Our target is thioredoxin from Methanomicrobiales: MKHPAKVPVVTDVEETHFVEFIRTNQYAVIDFWAEWCSPCQRIAPIMEELSMEFSDKVAFGKCNTDTNQRLAREFNIDAIPAIMLYANGQLVDRIIGAYPKDAIREKIVSKFRIR

Our starting binder is a nanobody: QLQLVESGGGLVQPGGSLRLSCEASGFTFSLFNMGWYRQAPGKQRELVAFIDRGGSTTYADSVKGRFTISRDNAKNTVYLQMNSLRPEDTAIYYCAAREDLPYFVRTYWGKGTPVTVSS

The two are predicted to dock like this:
Amino acid sequence: MKHPAKVPVVTDVEETHFVEFIRTNQYAVIDFWAEWCSPCQRIAPIMEELSMEFSDKVAFGKCNTDTNQRLAREFNIDAIPAIMLYANGQLVDRIIGAYPKDAIREKIVSKFRIR
Amino acid sequence: QLQLVESGGGLVQPGGSLRLSCEASGFTFSLFNMGWYRQAPGKQRELVAFIDRGGSTTYADSVKGRFTISRDNAKNTVYLQMNSLRPEDTAIYYCAAREDLPYFVRTYWGKGTPVTVSS
């Protein structure tokens, strides 16, 4: 007997759909990353875990900065991983670098004012 | 002060060859992983070839067997030898430098060198 498997939902977000993503979700967390980035690789599973923990409240995305250079320049992303927090379509915080899961969770809870 | 300057691009016929160079300054070149990316009109920038500081290489499937990346740490230069060129290789080619640090990396980009493969 098996129930449906729950999976993390970290959506690939490209330039053409970025605005739609942050506007259709009251709260969004976007991981700006690239290939050949060891600290990006370390936080990827953390973002997957957090996407499950906040699945009913926060949309999670990831955006490859090497293939989305115009977006990276628009947001002044000069270091990765960059974890961007959006509330009601507005950037409300950013976390630069590979931080522990608890530190990222605390930012999400405090900036979005959710449990 | 950190700079990456590409050269060697130009117009070439299908089946021809070009060698791109990227000369770096303002950082300790041997500590950086280096790459070549390209962007064709109307398309996203894509990885072409990457070489880490230890010399290990990775290539996009579309260029394997035709392109070779190499580095010369004494000259602070990374190269891309492009053979058997095709019209779909037409793009602006960008040099990239990336150093892995404990918490984050920064990527530095050159201004690009155009390559046109056309009769």
């Amino acid at each position: 007997m098996k129930h449906p498997a729950k999976v993390p939902v970290v959506t690939d977000v490209e330039e053409t759909h970025f605005v739609e993503f942050i506007r259709t979700n009251q709260y969004a967390v976007i991981d700006f990353w690239a290939e050949w980035c060891s600290p990006c690789q370390r936080i990827a599973p953390i973002m997957e875990e957090l996407s499950m923990e906040f699945s009913d409240k926060v949309a999670f995305g990831k955006c490859n900065t090497d293939t989305n250079q115009r977006l990276a320049r628009e947001f002044n992303i000069d270091a990765i991983p960059a974890i961007m927090l959006y509330a009601n379509g507005q950037l409300v915080d950013r976390i630069i670098g590979a931080y522990p899961k608890d530190a990222i969770r605390e930012k999400i809870v405090s900036k979005f004012r959710i449990r | 002060q950190l700079q990456l300057v590409e050269s060697g691009g130009g117009l070439v016929q299908p089946g021809g060859s070009l060698r791109l160079s990227c000369e770096a300054s303002g950082f300790t070149f041997s500590l950086f992983n280096m790459g070549w990316y390209r962007q064709a009109p109307g398309k996203q920038r894509e990885l072409v070839a990457f070489i880490d500081r230890g010399g290990s290489t990775t290539y996009a499937d579309s260029v394997k067997g035709r392109f070779t990346i190499s580095r010369d740490n004494a000259k602070n230069t990374v190269y891309l030898q492009m053979n058997s060129l095709r019209p779909e290789d037409t793009a602006i080619y960008y040099c990239a430098a990336r150093e892995d640090l404990p918490y984050f990396v920064r990527t530095y980009w050159g201004k690009g060198t155009p390559v046109t493969v056309s009769s």

The site takes in the target's Trp36, Cys37 and Pro39, the loops around Ile80 and Gly97, and a polar stretch from Asp66 to Arg73. The nanobody's CDR3 makes backbone hydrogen bonds with target Ile80 and Ala98, its CDR2 lies against Trp36, and its framework meets the polar stretch. Residues are numbered sequentially along each chain, not by an antibody scheme.

Every structure and every effect on binding here is a computed prediction, not a measurement. Each step mutates the best design so far, which we call the incumbent, and is compared with it.

We begin in CDR3 with R106Q, and predicted binding is essentially unchanged. The binder's Arg106 rests against target Ala79, whereas glutamine lies against Asp78 and hydrogen bonds to its backbone. A few framework contacts appear too, but they bring no net advantage, so we keep the starting design.

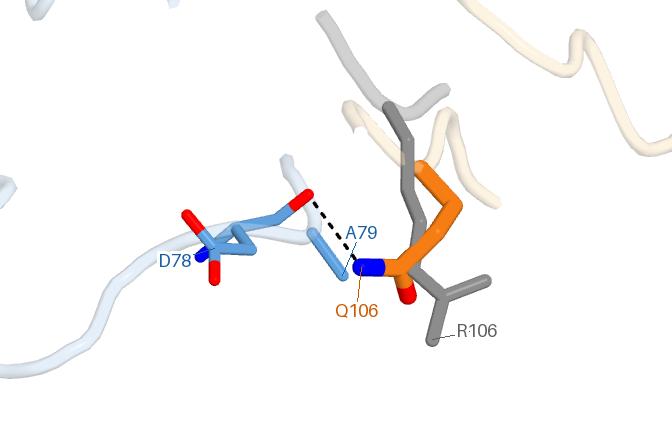
R106Q is shown beside target Asp78 and Ala79, with the old side chain gray, the new one orange and the target's residues blue. Throughout, dashed lines are the polar contacts of just the one model drawn; the text counts only contacts that most of the models share.

Next comes T58F+R98K+R106N, a large predicted loss. In the incumbent, Thr58 touches target Trp36, Arg106 touches Ala79, and Arg98 forms a salt bridge with Asp66 and a hydrogen bond to the Glu35 backbone. The variant cannot be placed reliably on the target, and we cannot tell which mutation is responsible.

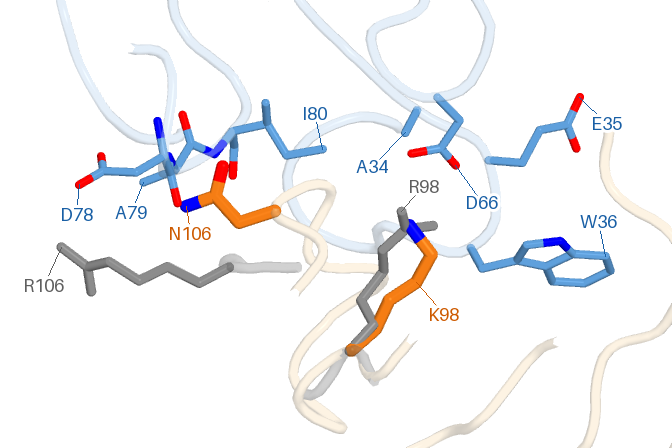
R98K and R106N are overlaid on the earlier design's pose, near target Glu35, Asp66 and Ala79.

With R106H, the nanobody is predicted to bind more weakly. Histidine keeps the contact with target Ala79 and adds one with Asp78, so the contacts do not explain the loss. Charge alone is an unlikely answer, since neutral glutamine is tolerated here.

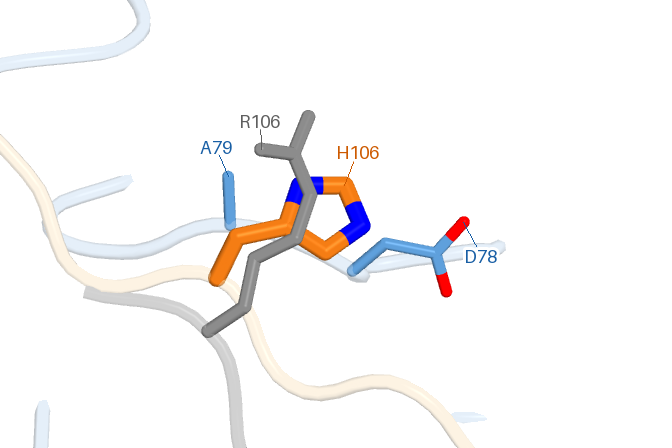
R106H appears with target Asp78 and Ala79.

Y103L+F104L+V105Y scores far below the incumbent. The original residues sit in the middle of the interface: Tyr103 pairs its backbone with target Ala98, Phe104 leans on Ala79, and Val105 nestles against Cys37, Pro39 and Ile80 while bonding to the Ile80 backbone. No dependable binding arrangement emerges for the variant. Tyrosine may be too bulky for the valine's place, but this step does not isolate that effect.

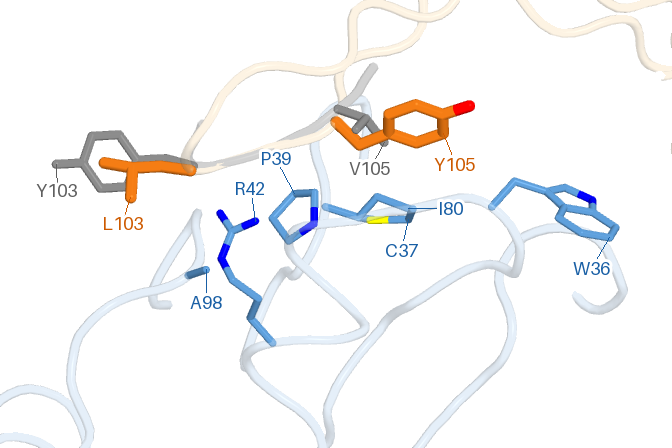
V105Y and Y103L are shown among target Trp36, Cys37, Pro39, Arg42, Ile80 and Ala98.

With F50V+T58G+R98I, the modelled interaction gets weaker. In CDR2, Phe50 and Thr58 both lie against target Trp36; Val50 still reaches it, but Gly58 only grazes it. The binder's Ile98 gives up arginine's links to target Glu35 and Asp66 without finding a lasting partner. Thinner cover over the tryptophan and the missing polar contacts could both contribute.

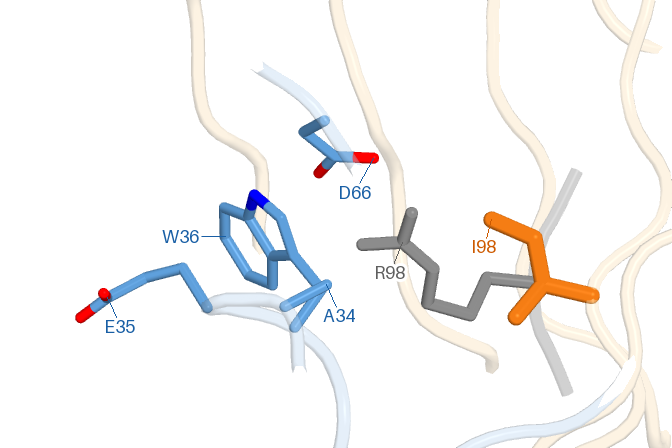
R98I is shown near target Ala34, Glu35, Trp36 and Asp66.

D100N+F104R+R106Y, all in CDR3, is predicted to destabilize the complex severely. In the incumbent, Asp100 hydrogen bonds to target Ser38, while Phe104 and Arg106 both touch target Ala79. The variant's placement is too uncertain for us to read new contacts. A charged arginine may sit poorly in the largely nonpolar surroundings of position 104, though any of the three mutations could be at fault.

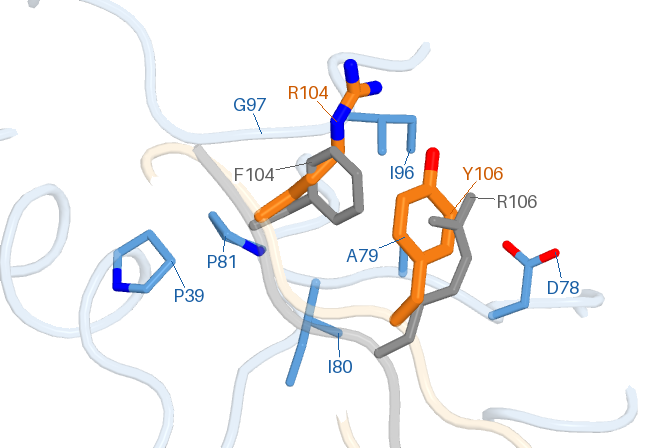
F104R and R106Y appear with target Pro39, Asp78, Ala79, Ile80 and Gly97.

Now take R98I alone, which is a predicted loss. This time isoleucine does lie against target Trp36, and the framework picks up contacts with target Asp66, Asn68 and Gln69. Apparently these do not repay the lost salt bridge and hydrogen bond. The starting design remains the incumbent.

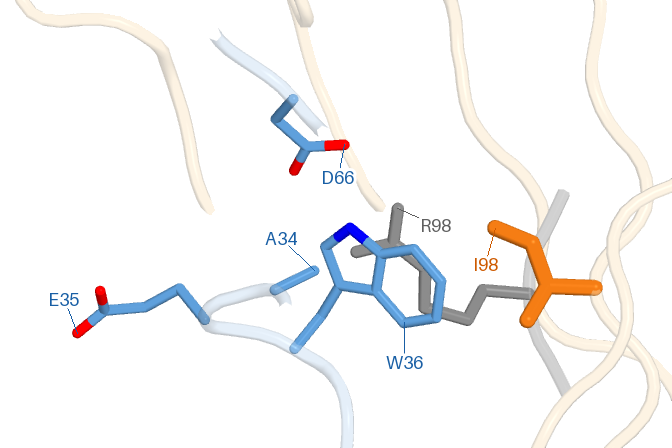
The single mutation R98I is drawn beside target Glu35, Trp36 and Asp66.

At the same position, R98H is a predicted gain. Histidine also trades arginine's polar links for contact with target Trp36. In the framework, Tyr37 now touches target Gln69, Gln44 touches Asn68, and Arg45 hydrogen bonds to Gln69. Isoleucine makes much the same trade and loses, so simply reaching the tryptophan is not enough. Perhaps a flat, polar ring better suits a spot between an indole and acidic residues. We carry His98 forward.

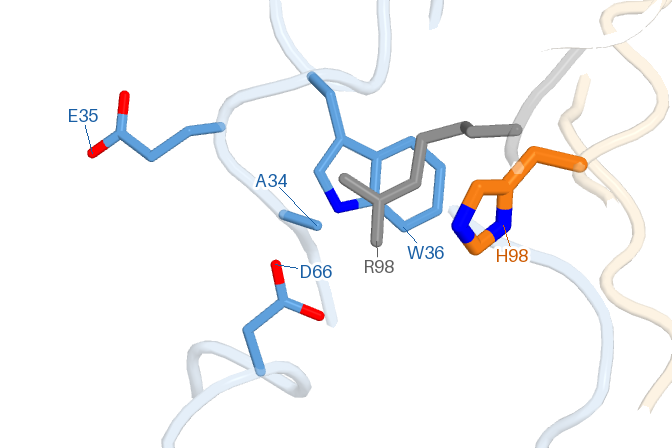
R98H is shown with target Ala34, Glu35, Trp36 and Asp66.

P102E scores about level with the new incumbent. This CDR3 residue hydrogen bonds to target Arg42 through its backbone, which glutamate does just as proline does. You might expect a salt bridge between the opposite charges, but none appears. The binder's Phe104 gains a contact with target Ile96 to no evident benefit, and we keep the proline.

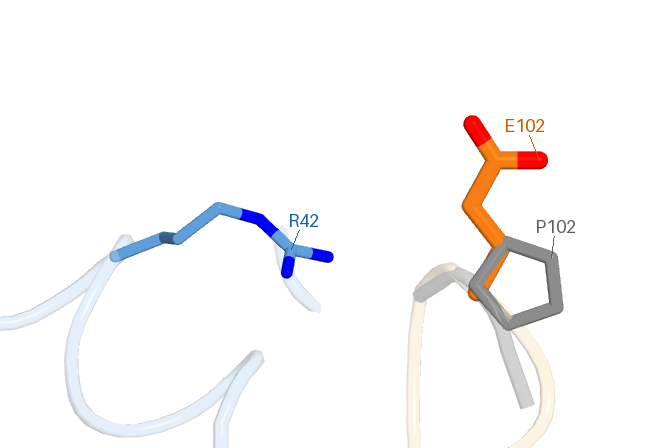
P102E is drawn next to target Arg42.

Back in CDR2, the F50Y variant is predicted to bind more weakly. Both rings rest on target Trp36, so the contacts offer no explanation. The added hydroxyl might be shielded from water without gaining a partner, but that is conjecture.

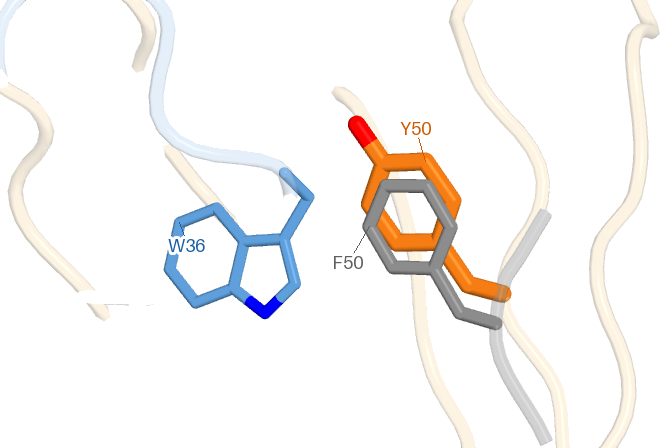
F50Y is shown against target Trp36.

With T107N, the modelled interaction gets much weaker. Threonine and asparagine make the same backbone hydrogen bond from CDR3 to target Asp78. The visible difference lies in the framework, where Gln44 loses its bond to the backbone of target Thr67 and its contact with Asn68. Threonine's branched side chain favors an extended backbone, so it may help hold the nanobody in position.

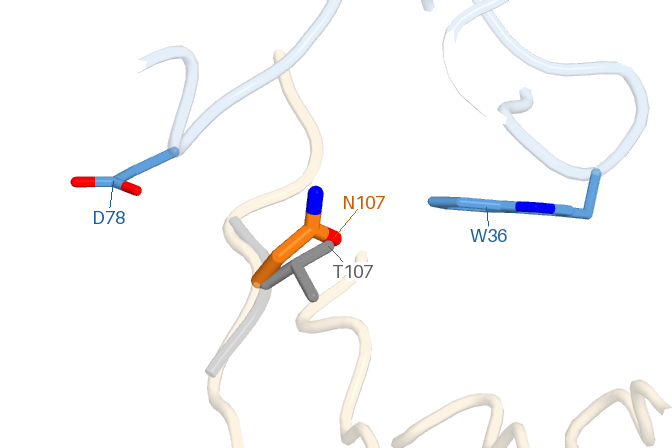
T107N appears with target Trp36 and Asp78.

F104V is predicted to stabilize the complex. Phenylalanine leans only on target Ala79, while the smaller valine reaches Ala79, Ile80 and Gly97. A compact hydrophobic side chain probably settles more closely between these two target loops than a broad ring can. The incumbent now carries His98 and Val104.

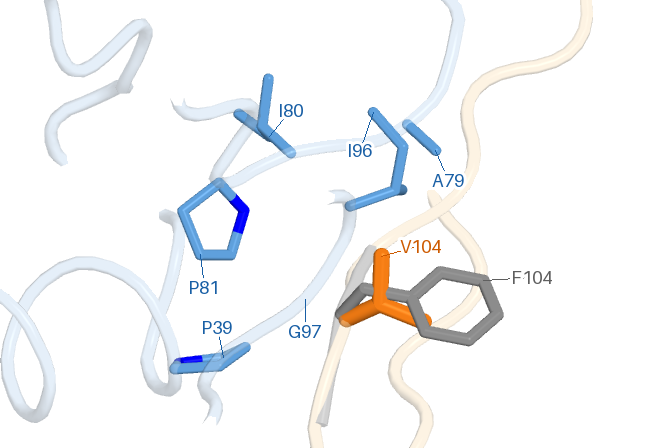
F104V is shown among target Pro39, Ala79, Ile80, Pro81, Ile96 and Gly97.

Then comes the reversion H98R, a large predicted loss. Arginine leaves target Trp36 and recovers its links to Glu35 and Asp66. Elsewhere, the binder's Leu47 and Thr58 meet Trp36, and Arg106 forms a salt bridge with target Asp78. But framework Tyr37 and Gln44 lose contacts with target Gln69, and Gln44 also leaves Asn68. This suggests that the fit histidine allows is worth more than the added salt bridges, and His98 stays.

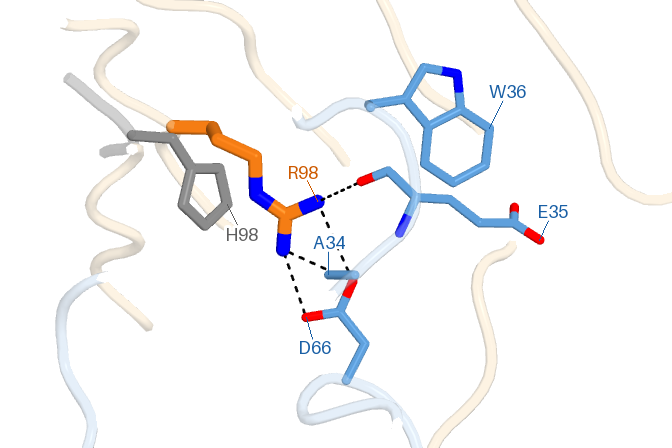
H98R is drawn near target Ala34, Glu35, Trp36 and Asp66.

F50W scores far below the incumbent. Like phenylalanine, the new tryptophan lies on target Trp36. The binder's Arg106 gains a salt bridge with target Asp78, while Gln44 loses its hydrogen bond to the Thr67 backbone. The larger ring may nudge the framework out of place. Notice that, as with T107N and H98R, a large loss accompanies a looser hold by Gln44, though that does not prove cause.

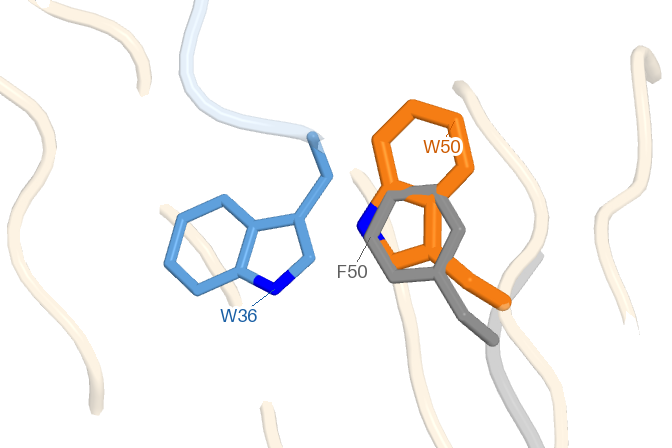
F50W appears beside target Trp36.

With H98W+R106D+T107H, the nanobody is predicted to bind far more weakly. The replaced residues contact target Trp36, Ala79 and Asp78 respectively, and the variant yields no trustworthy arrangement on the target. Aspartate could be repelled by Asp78, tryptophan could crowd position 98, and Thr107 has already proved sensitive. We cannot separate these possibilities.

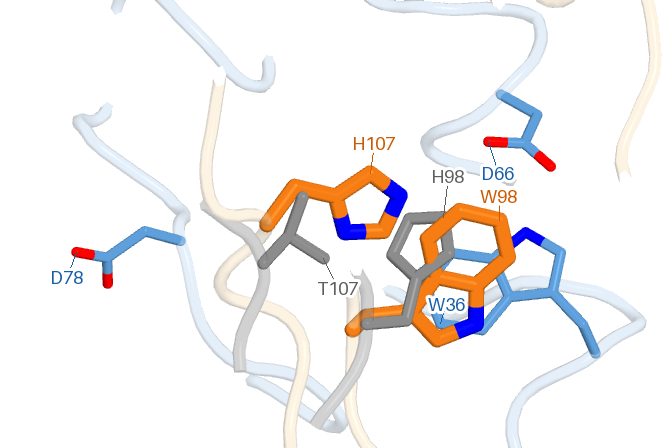
T107H and H98W are overlaid on the earlier design's pose, with target Trp36, Asp66 and Asp78.

N33S+F50R+V104L is a predicted gain and becomes the incumbent. Position 33, in CDR1, has no lasting target contact before or after. The binder's Arg50 takes over phenylalanine's contact with target Trp36, where a cation–π interaction is plausible. Leu104 keeps valine's contact with target Gly97 but drops those with Ala79 and Ile80. These contacts do not readily explain the gain, and the credit belongs to the three mutations together.

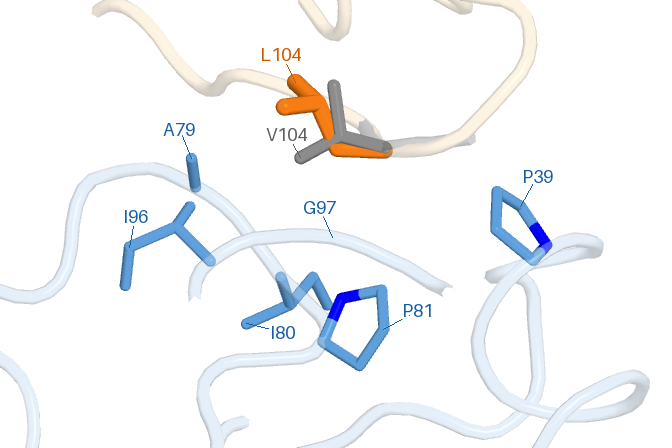
V104L is shown among target Pro39, Ala79, Ile80 and Gly97.

That is our best design. It differs from the start by N33S+F50R+R98H+F104L, scores far above it, and has a confidently predicted interface.

Here is its sequence: QLQLVESGGGLVQPGGSLRLSCEASGFTFSLFSMGWYRQAPGKQRELVARIDRGGSTTYADSVKGRFTISRDNAKNTVYLQMNSLRPEDTAIYYCAAHEDLPYLVRTYWGKGTPVTVSS

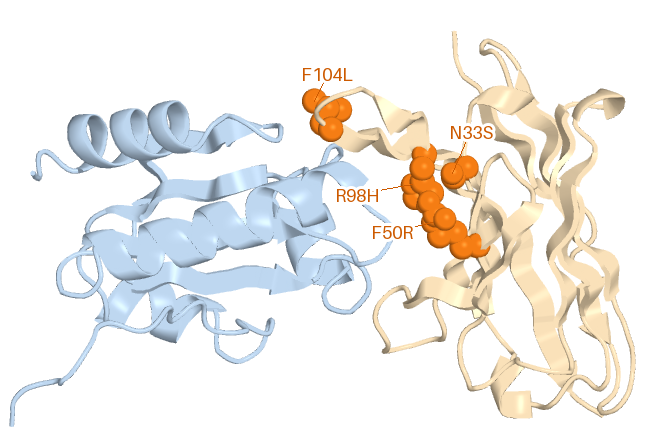
The whole final complex is shown with the target pale blue, the binder pale orange and the side chains that differ from the start as orange spheres.

So what does this target want from a binder? The predictions favor a CDR3 that holds on through its backbone, with Pro102, Tyr103, Val105 and Thr107 bonding to target Arg42, Ala98, Ile80 and Asp78 respectively. They favor keeping threonine at 107 and a small hydrophobic residue at 105, with an aliphatic side chain at 104: valine helps on its own, and leucine appears in the best combination. Position 106 accepts arginine or glutamine better than histidine.

Against target Trp36, they favor histidine at binder position 98 over arginine or isoleucine. Position 50 suits phenylalanine, or arginine as part of the final combination, while tyrosine and especially tryptophan are best avoided. The framework's Tyr37, Gln44 and Arg45 should keep their polar hold on the target from Asp66 to Arg70. The predictions discourage trading that hold for extra salt bridges, and they discourage rewriting several CDR3 contact residues at once.